Refining a minibinder against ribonuclease VapC

The starting design is a 72-residue helical minibinder aimed at ribonuclease VapC from Cyanophyceae.

Target sequence: MTYLLDSNVCIRLINNSSRAVTTRLAAQQPEDIYVSTITQLELYYGAYRSAQHSRNLEILQRFFSQFTIISLEPETARVAGRIRAELAAIGKPIGPNDLQIAAIAVANNLILVTHNVREFNRVNGLLLEDWDQEEA

Starting design: MKRGLYFFVTQLYVDKKFAKKGKEPTPRVEKIIEEQFSKFIAILASSSDEDEEDIFEDFLDLLEDLLDEILQ

The two are predicted to dock like this:
Amino acid sequence: MTYLLDSNVCIRLINNSSRAVTTRLAAQQPEDIYVSTITQLELYYGAYRSAQHSRNLEILQRFFSQFTIISLEPETARVAGRIRAELAAIGKPIGPNDLQIAAIAVANNLILVTHNVREFNRVNGLLLEDWDQEEA
Amino acid sequence: MKRGLYFFVTQLYVDKKFAKKGKEPTPRVEKIIEEQFSKFIAILASSSDEDEEDIFEDFLDLLEDLLDEILQ
């Protein structure tokens, strides 16, 4: 199983704010985990806003070095355009960063790990897992 | 194979706990943590893959208590 972590899942991992997410990640192989450059942008923004820039940047660099980094390539941009048009047609647009993350997941057959299932569930062809849910 | 991301996640836990207090782990603290992690790995190596998450949960509970004592 190969996974793409959304930005909030990464934040929860780094901040130790969800034992369930932490435990599920710890059991995965590093090569099965992807993080997008969109998530990098969002987390670096948070680090540069913090009082402890150097420490937080060091933590992020170590965090990102564990995983495969993936970006929105030209081919993936076509998928993003389709998703945006489909969601606009039903009057339920998605935020631009979330759109790009969803498109990367769809185009690369990655399971998106997110707690924001309601927003992402609207995207056709997107596989989701919520690691904050209790397992049956 | 029981490699996974266990050490990396353990280091994240430690770094975050110390950062919240405005501190950094000393070499002595790092050694204590490495010893506890080694015990966890030994337990994991003698267990089934299905038990891995439960065993790691127990380790994280122990680690949290240890860090709270160190950081009082």

The binder's first helix and flanking loops lie across the target's Asn15, Asn16, Ala26, Arg55, Arg62, Phe63 and Phe67, while its third helix meets target Arg19 and Thr23. Every structure and binding effect here is computed rather than measured. Each round alters the best design so far, called the parent.

1. E53W, E57L and D61E alter the third helix, where binder Glu53 touches target Thr23, Glu57 touches Arg19 and Thr23, and Asp61 forms a salt bridge with Arg19. The variant looks like a far worse binder than the parent in the prediction and is dropped. No reliable pose emerges, but replacing acids with greasy side chains may suit this polar patch poorly.

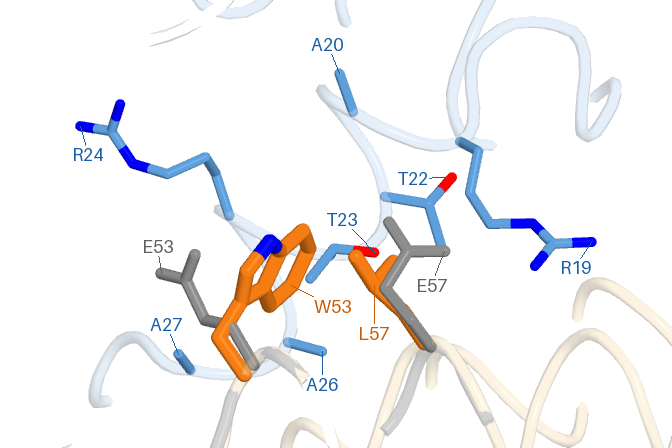
E53W and E57L overlaid on the parent's pose near target Arg19 and Thr23, with old side chains gray, new ones orange and target residues blue. Here and below, any dashes link polar atoms that lie close in one sampled model; the description keeps to bonds found in a majority of the models.

2. E24R reverses the charge of a binder loop residue that pairs with target Arg55. Predicted binding improves, and the variant becomes the parent. Arg24 lies against Arg55 and forms a salt bridge with target Glu58. Arginines can stack their flat ends, so that contact and the new ion pair plausibly outweigh the repulsion.

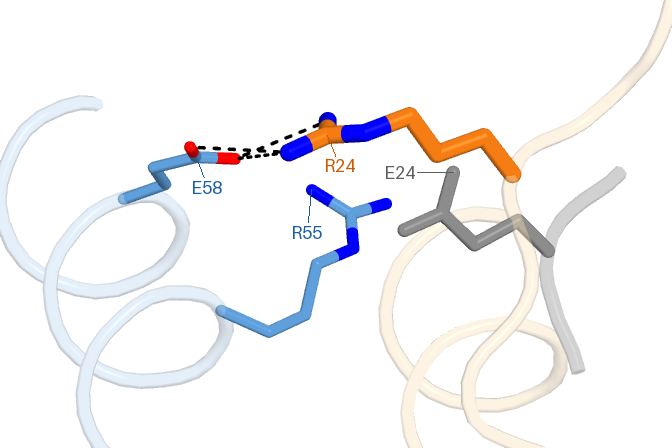
E24R with target Arg55 and Glu58.

3. L5N replaces a binder loop leucine that rests against target Leu25, Pro30 and Phe67, and A19F enlarges a first-helix alanine touching target Arg55. Grafting both onto the parent improves its modelled grip, and they are kept. Asn5 retains the main-chain hydrogen bonds to target Ala26 and Gln28, adding bonds to Gln66 and the backbone of Leu25 and Gln28. Phe19 spreads across target Gln52, Arg55 and Asn56. Either the added bonds or the broader packing could explain the gain.

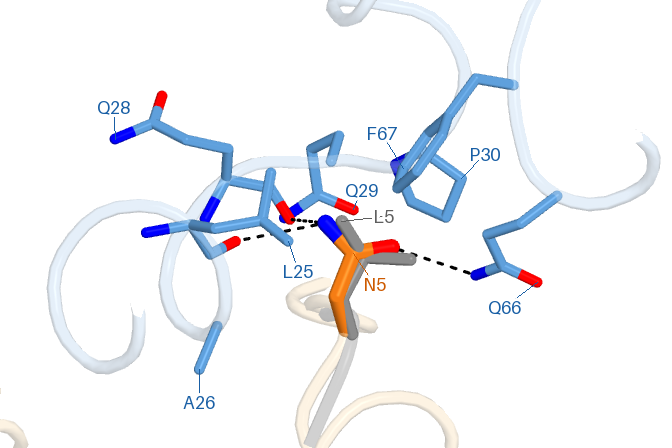
L5N among target Leu25, Ala26, Gln28, Pro30 and Gln66.

4. D15E lengthens a first-helix acid paired with target Arg62, while E57S shortens a binder residue touching target Arg19 and hydrogen-bonding to Thr23. The variant looks like a better binder in the model and becomes the parent. Glu15 now bridges both target Arg55 and Arg62 and touches Ile59, while Ser57 hydrogen-bonds to Arg19. Longer reach at one site and a closer fit at the other may both help.

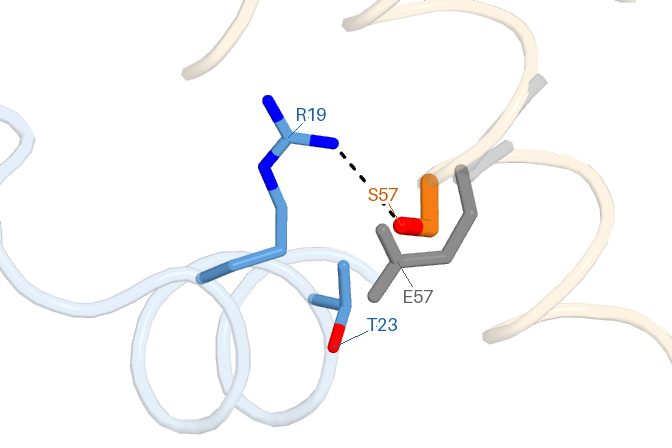
E57S with target Arg19 and Thr23.

5. E15K reverses the binder's charge between target Arg55 and Arg62, and K16N shortens the neighboring lysine, which hydrogen-bonds to target Asn15. Predicted binding suffers badly, so the parent stays. The model cannot place the variant with confidence. A lysine facing two arginines is the natural suspect, though Asn16 may contribute.

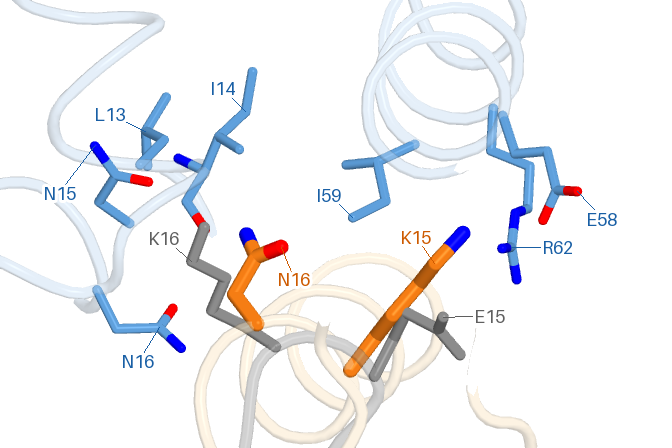
E15K and K16N overlaid on the parent's pose near target Asn15, Ile59 and Arg62.

6. F8A removes the binder's ring from target Phe63, Gln66 and Phe67, and R24P replaces the arginine paired with target Glu58. Grafting these onto the parent greatly loosens its computed grip, and neither is kept. The pose becomes uncertain, perhaps because aromatic packing and an ion pair are removed together.

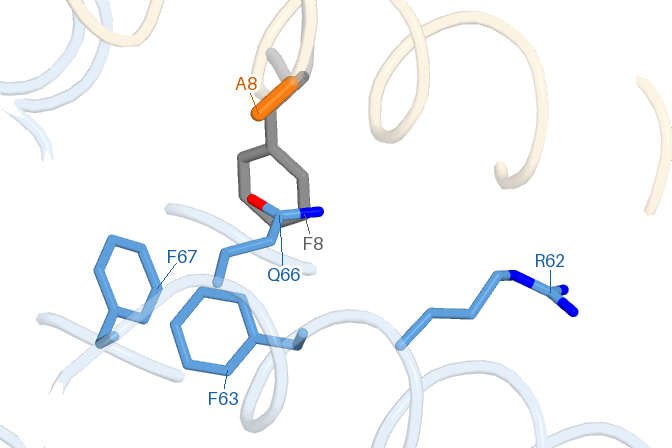
F8A facing target Phe63, Gln66 and Phe67.

7. F8V, V9F and E15D alter the first helix, where Phe8 meets the target's phenylalanines, Val9 touches target Ala26, and Glu15 bridges the arginines. This variant is predicted to be a far worse binder than the parent and is discarded, with no trustworthy pose. Moving the ring along by one residue could leave a gap at position 8 and crowd position 9, while aspartate shortens the acid's reach.

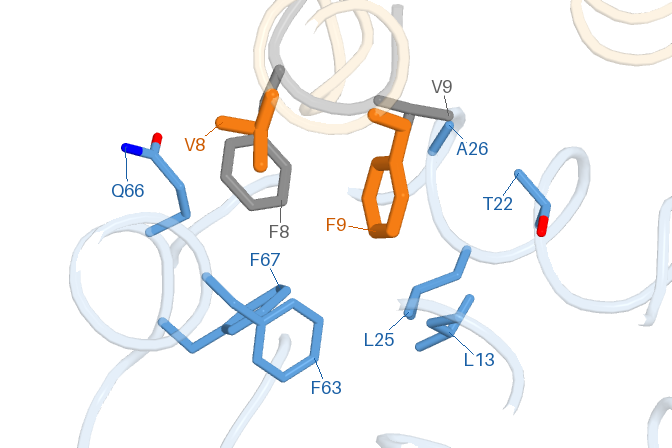
F8V and V9F near target Ala26, Phe63 and Phe67.

8. R24D puts an acid in place of the binder's partner for target Glu58, and S57I replaces the serine bonded to target Arg19. Computed binding falls sharply, and the parent stands. With no dependable pose, the cause is conjecture: Asp24 may repel Glu58, and isoleucine lacks serine's hydroxyl.

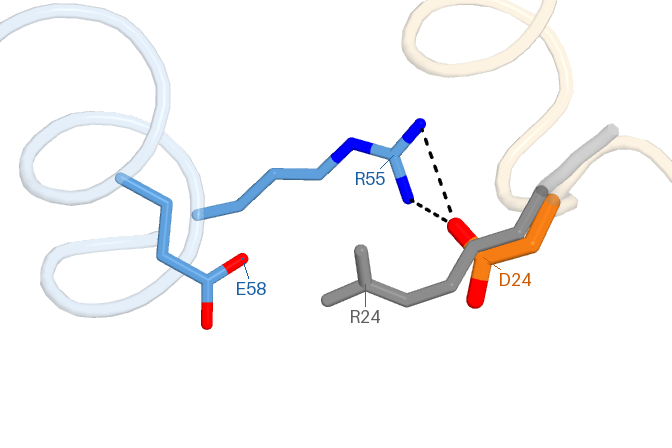
R24D beside target Arg55 and Glu58.

9. R3V replaces a binder loop arginine paired with target Glu31, and K20G strips a first-helix lysine that only grazes target Asn15. Together they loosen the parent's predicted grip severely and are rejected. No convincing pose results. The missing salt bridge could matter, as could glycine's tendency to destabilize helices.

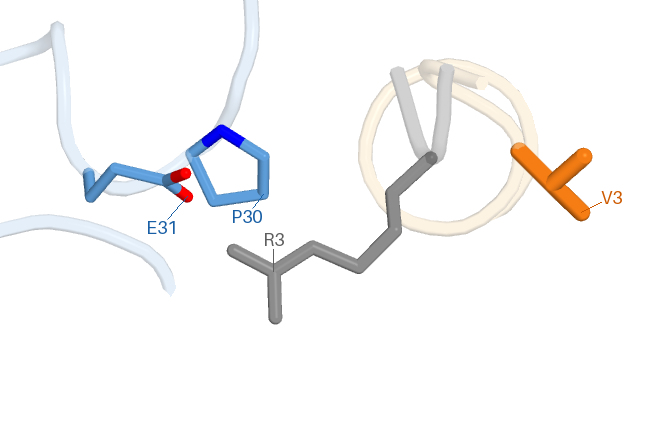
R3V overlaid on the parent's pose near target Pro30 and Glu31.

10. R24Y, E53F and L60T replace binder residues that contact, respectively, target Arg55 and Glu58, Thr23 and Arg24, and Arg19. The variant looks like a much worse binder in the prediction, so the parent remains. Its placement is unresolved. Tyrosine cannot form the Glu58 salt bridge, phenylalanine may crowd its site, and threonine offers Arg19 less surface.

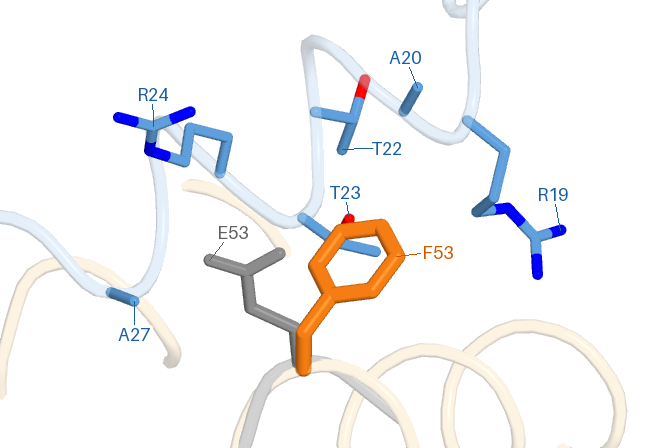
E53F overlaid on the parent's pose near target Thr23 and Arg24.

11. N5M replaces the binder asparagine that hydrogen-bonds to target Gln66 and the backbone of Leu25 and Gln28. Predicted binding is essentially unaffected, and Asn5 stays. Met5 keeps the main-chain bonds and nestles against target Leu25, Pro30 and Phe67, much as leucine did. Packing apparently compensates for the lost polar bonds, which hints that Phe19 mattered more in round 3.

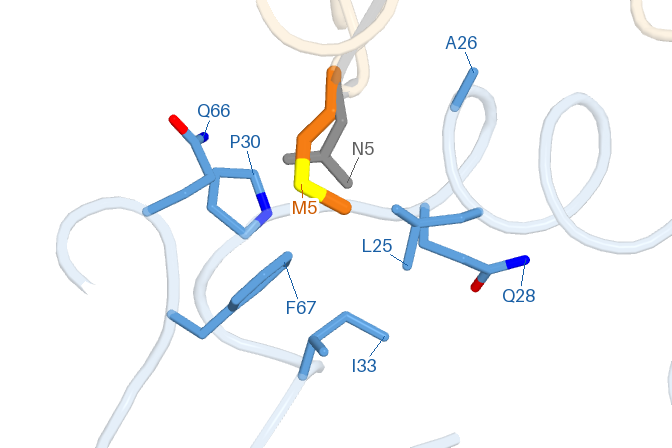
N5M among target Leu25, Pro30, Gln66 and Phe67.

12. E52N, E53S and L60Y alter the third helix, where Glu52 brushes target Ala27, Glu53 touches target Thr23 and Arg24, and Leu60 lies against target Arg19. Grafting them onto the parent improves its modelled grip, and all are carried forward. Tyr60 lies against Arg19, while Asn52 and Ser53 have little or no target contact. Binder Val9 and Phe56 now reach target Thr22, suggesting a snugger seat that cannot be credited to any one change.

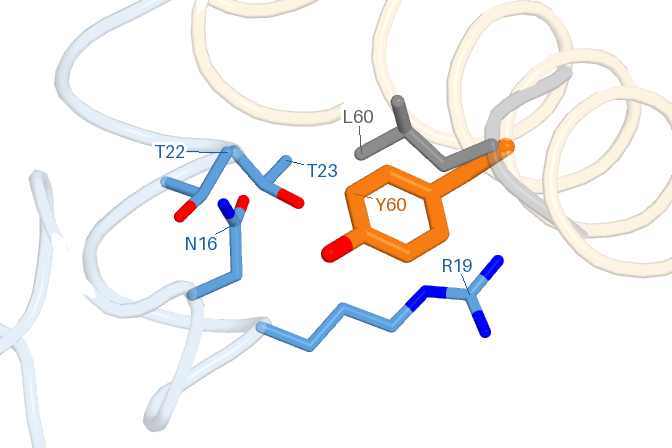
L60Y near target Asn16, Arg19 and Thr22.

13. R3G, K16Q and L67V replace binder Arg3, now only skimming target Gln29; Lys16, which touches target Ile14 and bonds to Asn15; and Leu67, which has no lasting target contact. The variant is predicted to be a worse binder than the parent and is set aside. Gln16 bonds to the backbone of Ile14 instead, while binder Glu15, Lys23 and Arg24 lose contacts with target Ile59 or Arg55. That slackening may account for the decline.

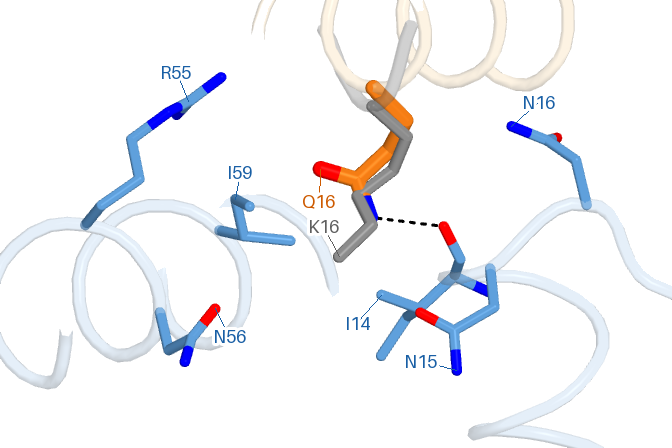
K16Q near target Ile14, Asn15 and Asn16.

14. R3G and K16Q, at the residues beside target Gln29 and Asn15, now accompany Y13F, which removes the hydroxyl from a binder ring resting on target Asn16. Computed binding suffers, and none is kept. Phe13 still touches Asn16, but Gln16 meets Asn15 without a hydrogen bond, and binder Leu12 shifts from target Ile14 to Phe63. Binder Tyr60 gains a bond to target Asn16, so the contacts give no clear explanation.

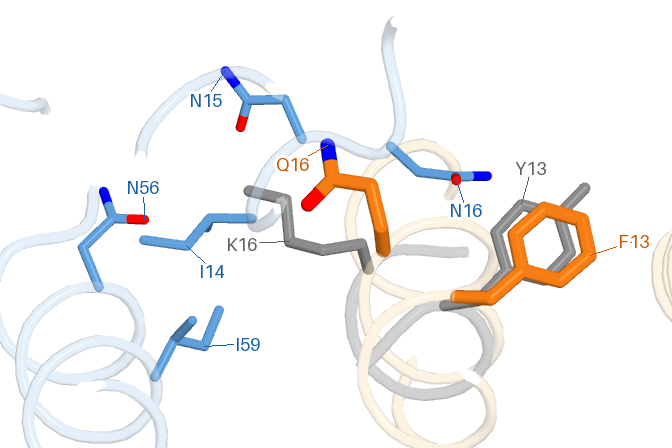
K16Q and Y13F near target Ile14, Asn15 and Asn16.

15. K16Q again replaces the binder lysine bonded to target Asn15, alongside S53I, at a serine scarcely reaching target Thr23, and Y60L, at the ring on target Arg19. These leave the parent's predicted grip about the same and are not adopted. Gln16 bonds to the backbone of target Ile14, Ile53 touches target Thr23 and Arg24, and Leu60 still meets Arg19. The binder's contacts with target Thr22 disappear, so gains and losses may cancel.

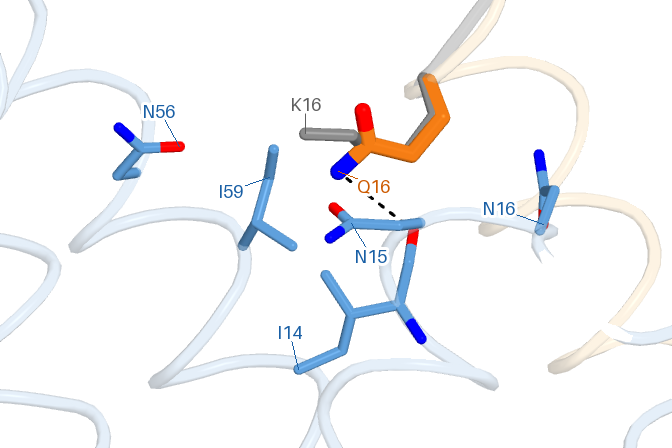
K16Q beside target Ile14 and Asn15.

16. K16Q, at the same lysine by target Ile14 and Asn15, is paired with I41E, at a second-helix residue with no stable target contact. The variant looks like a far worse binder in the model and is dropped. Gln16 again bonds to the backbone of Ile14, but binder Asn5 loses its main-chain bonds to target Ala26 and Gln28. Since Gln16 appears in a neutral variant, Glu41 is the likelier cause, perhaps by disturbing the binder's own core.

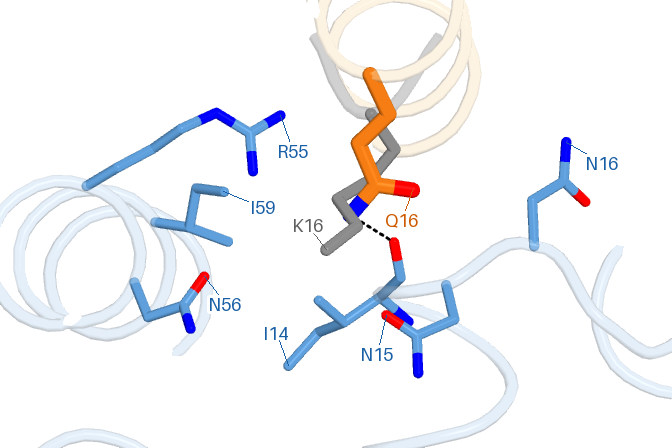
K16Q with target Ile14, Asn15 and Asn16.

The best design is that of round 12, carrying L5N, D15E, A19F, E24R, E52N, E53S, E57S and L60Y. It is predicted to bind far better than the start, with a confidently modelled interface.

Final design: MKRGNYFFVTQLYVEKKFFKKGKRPTPRVEKIIEEQFSKFIAILASSSDEDNSDIFSDFYDLLEDLLDEILQ

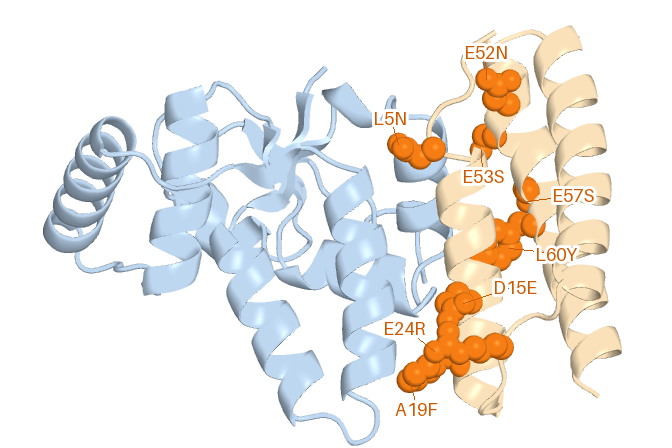
The final complex, with the target pale blue, the binder pale orange and side chains that differ from the start as orange spheres.

Against this target, the predictions favor a binder with an aromatic ring at position 8 on target Phe63 and Phe67, and compact hydrophobic packing at 9, alongside binder Phe56, over target Thr22 and Ala26. Position 5 supplies main-chain hydrogen bonds and accepts asparagine or methionine. The target's Arg55, Glu58 and Arg62 patch is best met by glutamate at 15, phenylalanine at 19 and arginine at 24, with lysine at 16 bonding to target Asn15. Around target Arg19, the favored set is serine at 57, tyrosine or leucine at 60 and aspartate at 61.

The predictions disfavor variants that shrink position 8, put positive charge at 15, replace Arg24, or place large aromatics at 53 or greasy side chains at 57. They also caution against glycine in the first helix and charge at position 41. Each of these was tried alongside other changes, so the individual warnings remain inferences.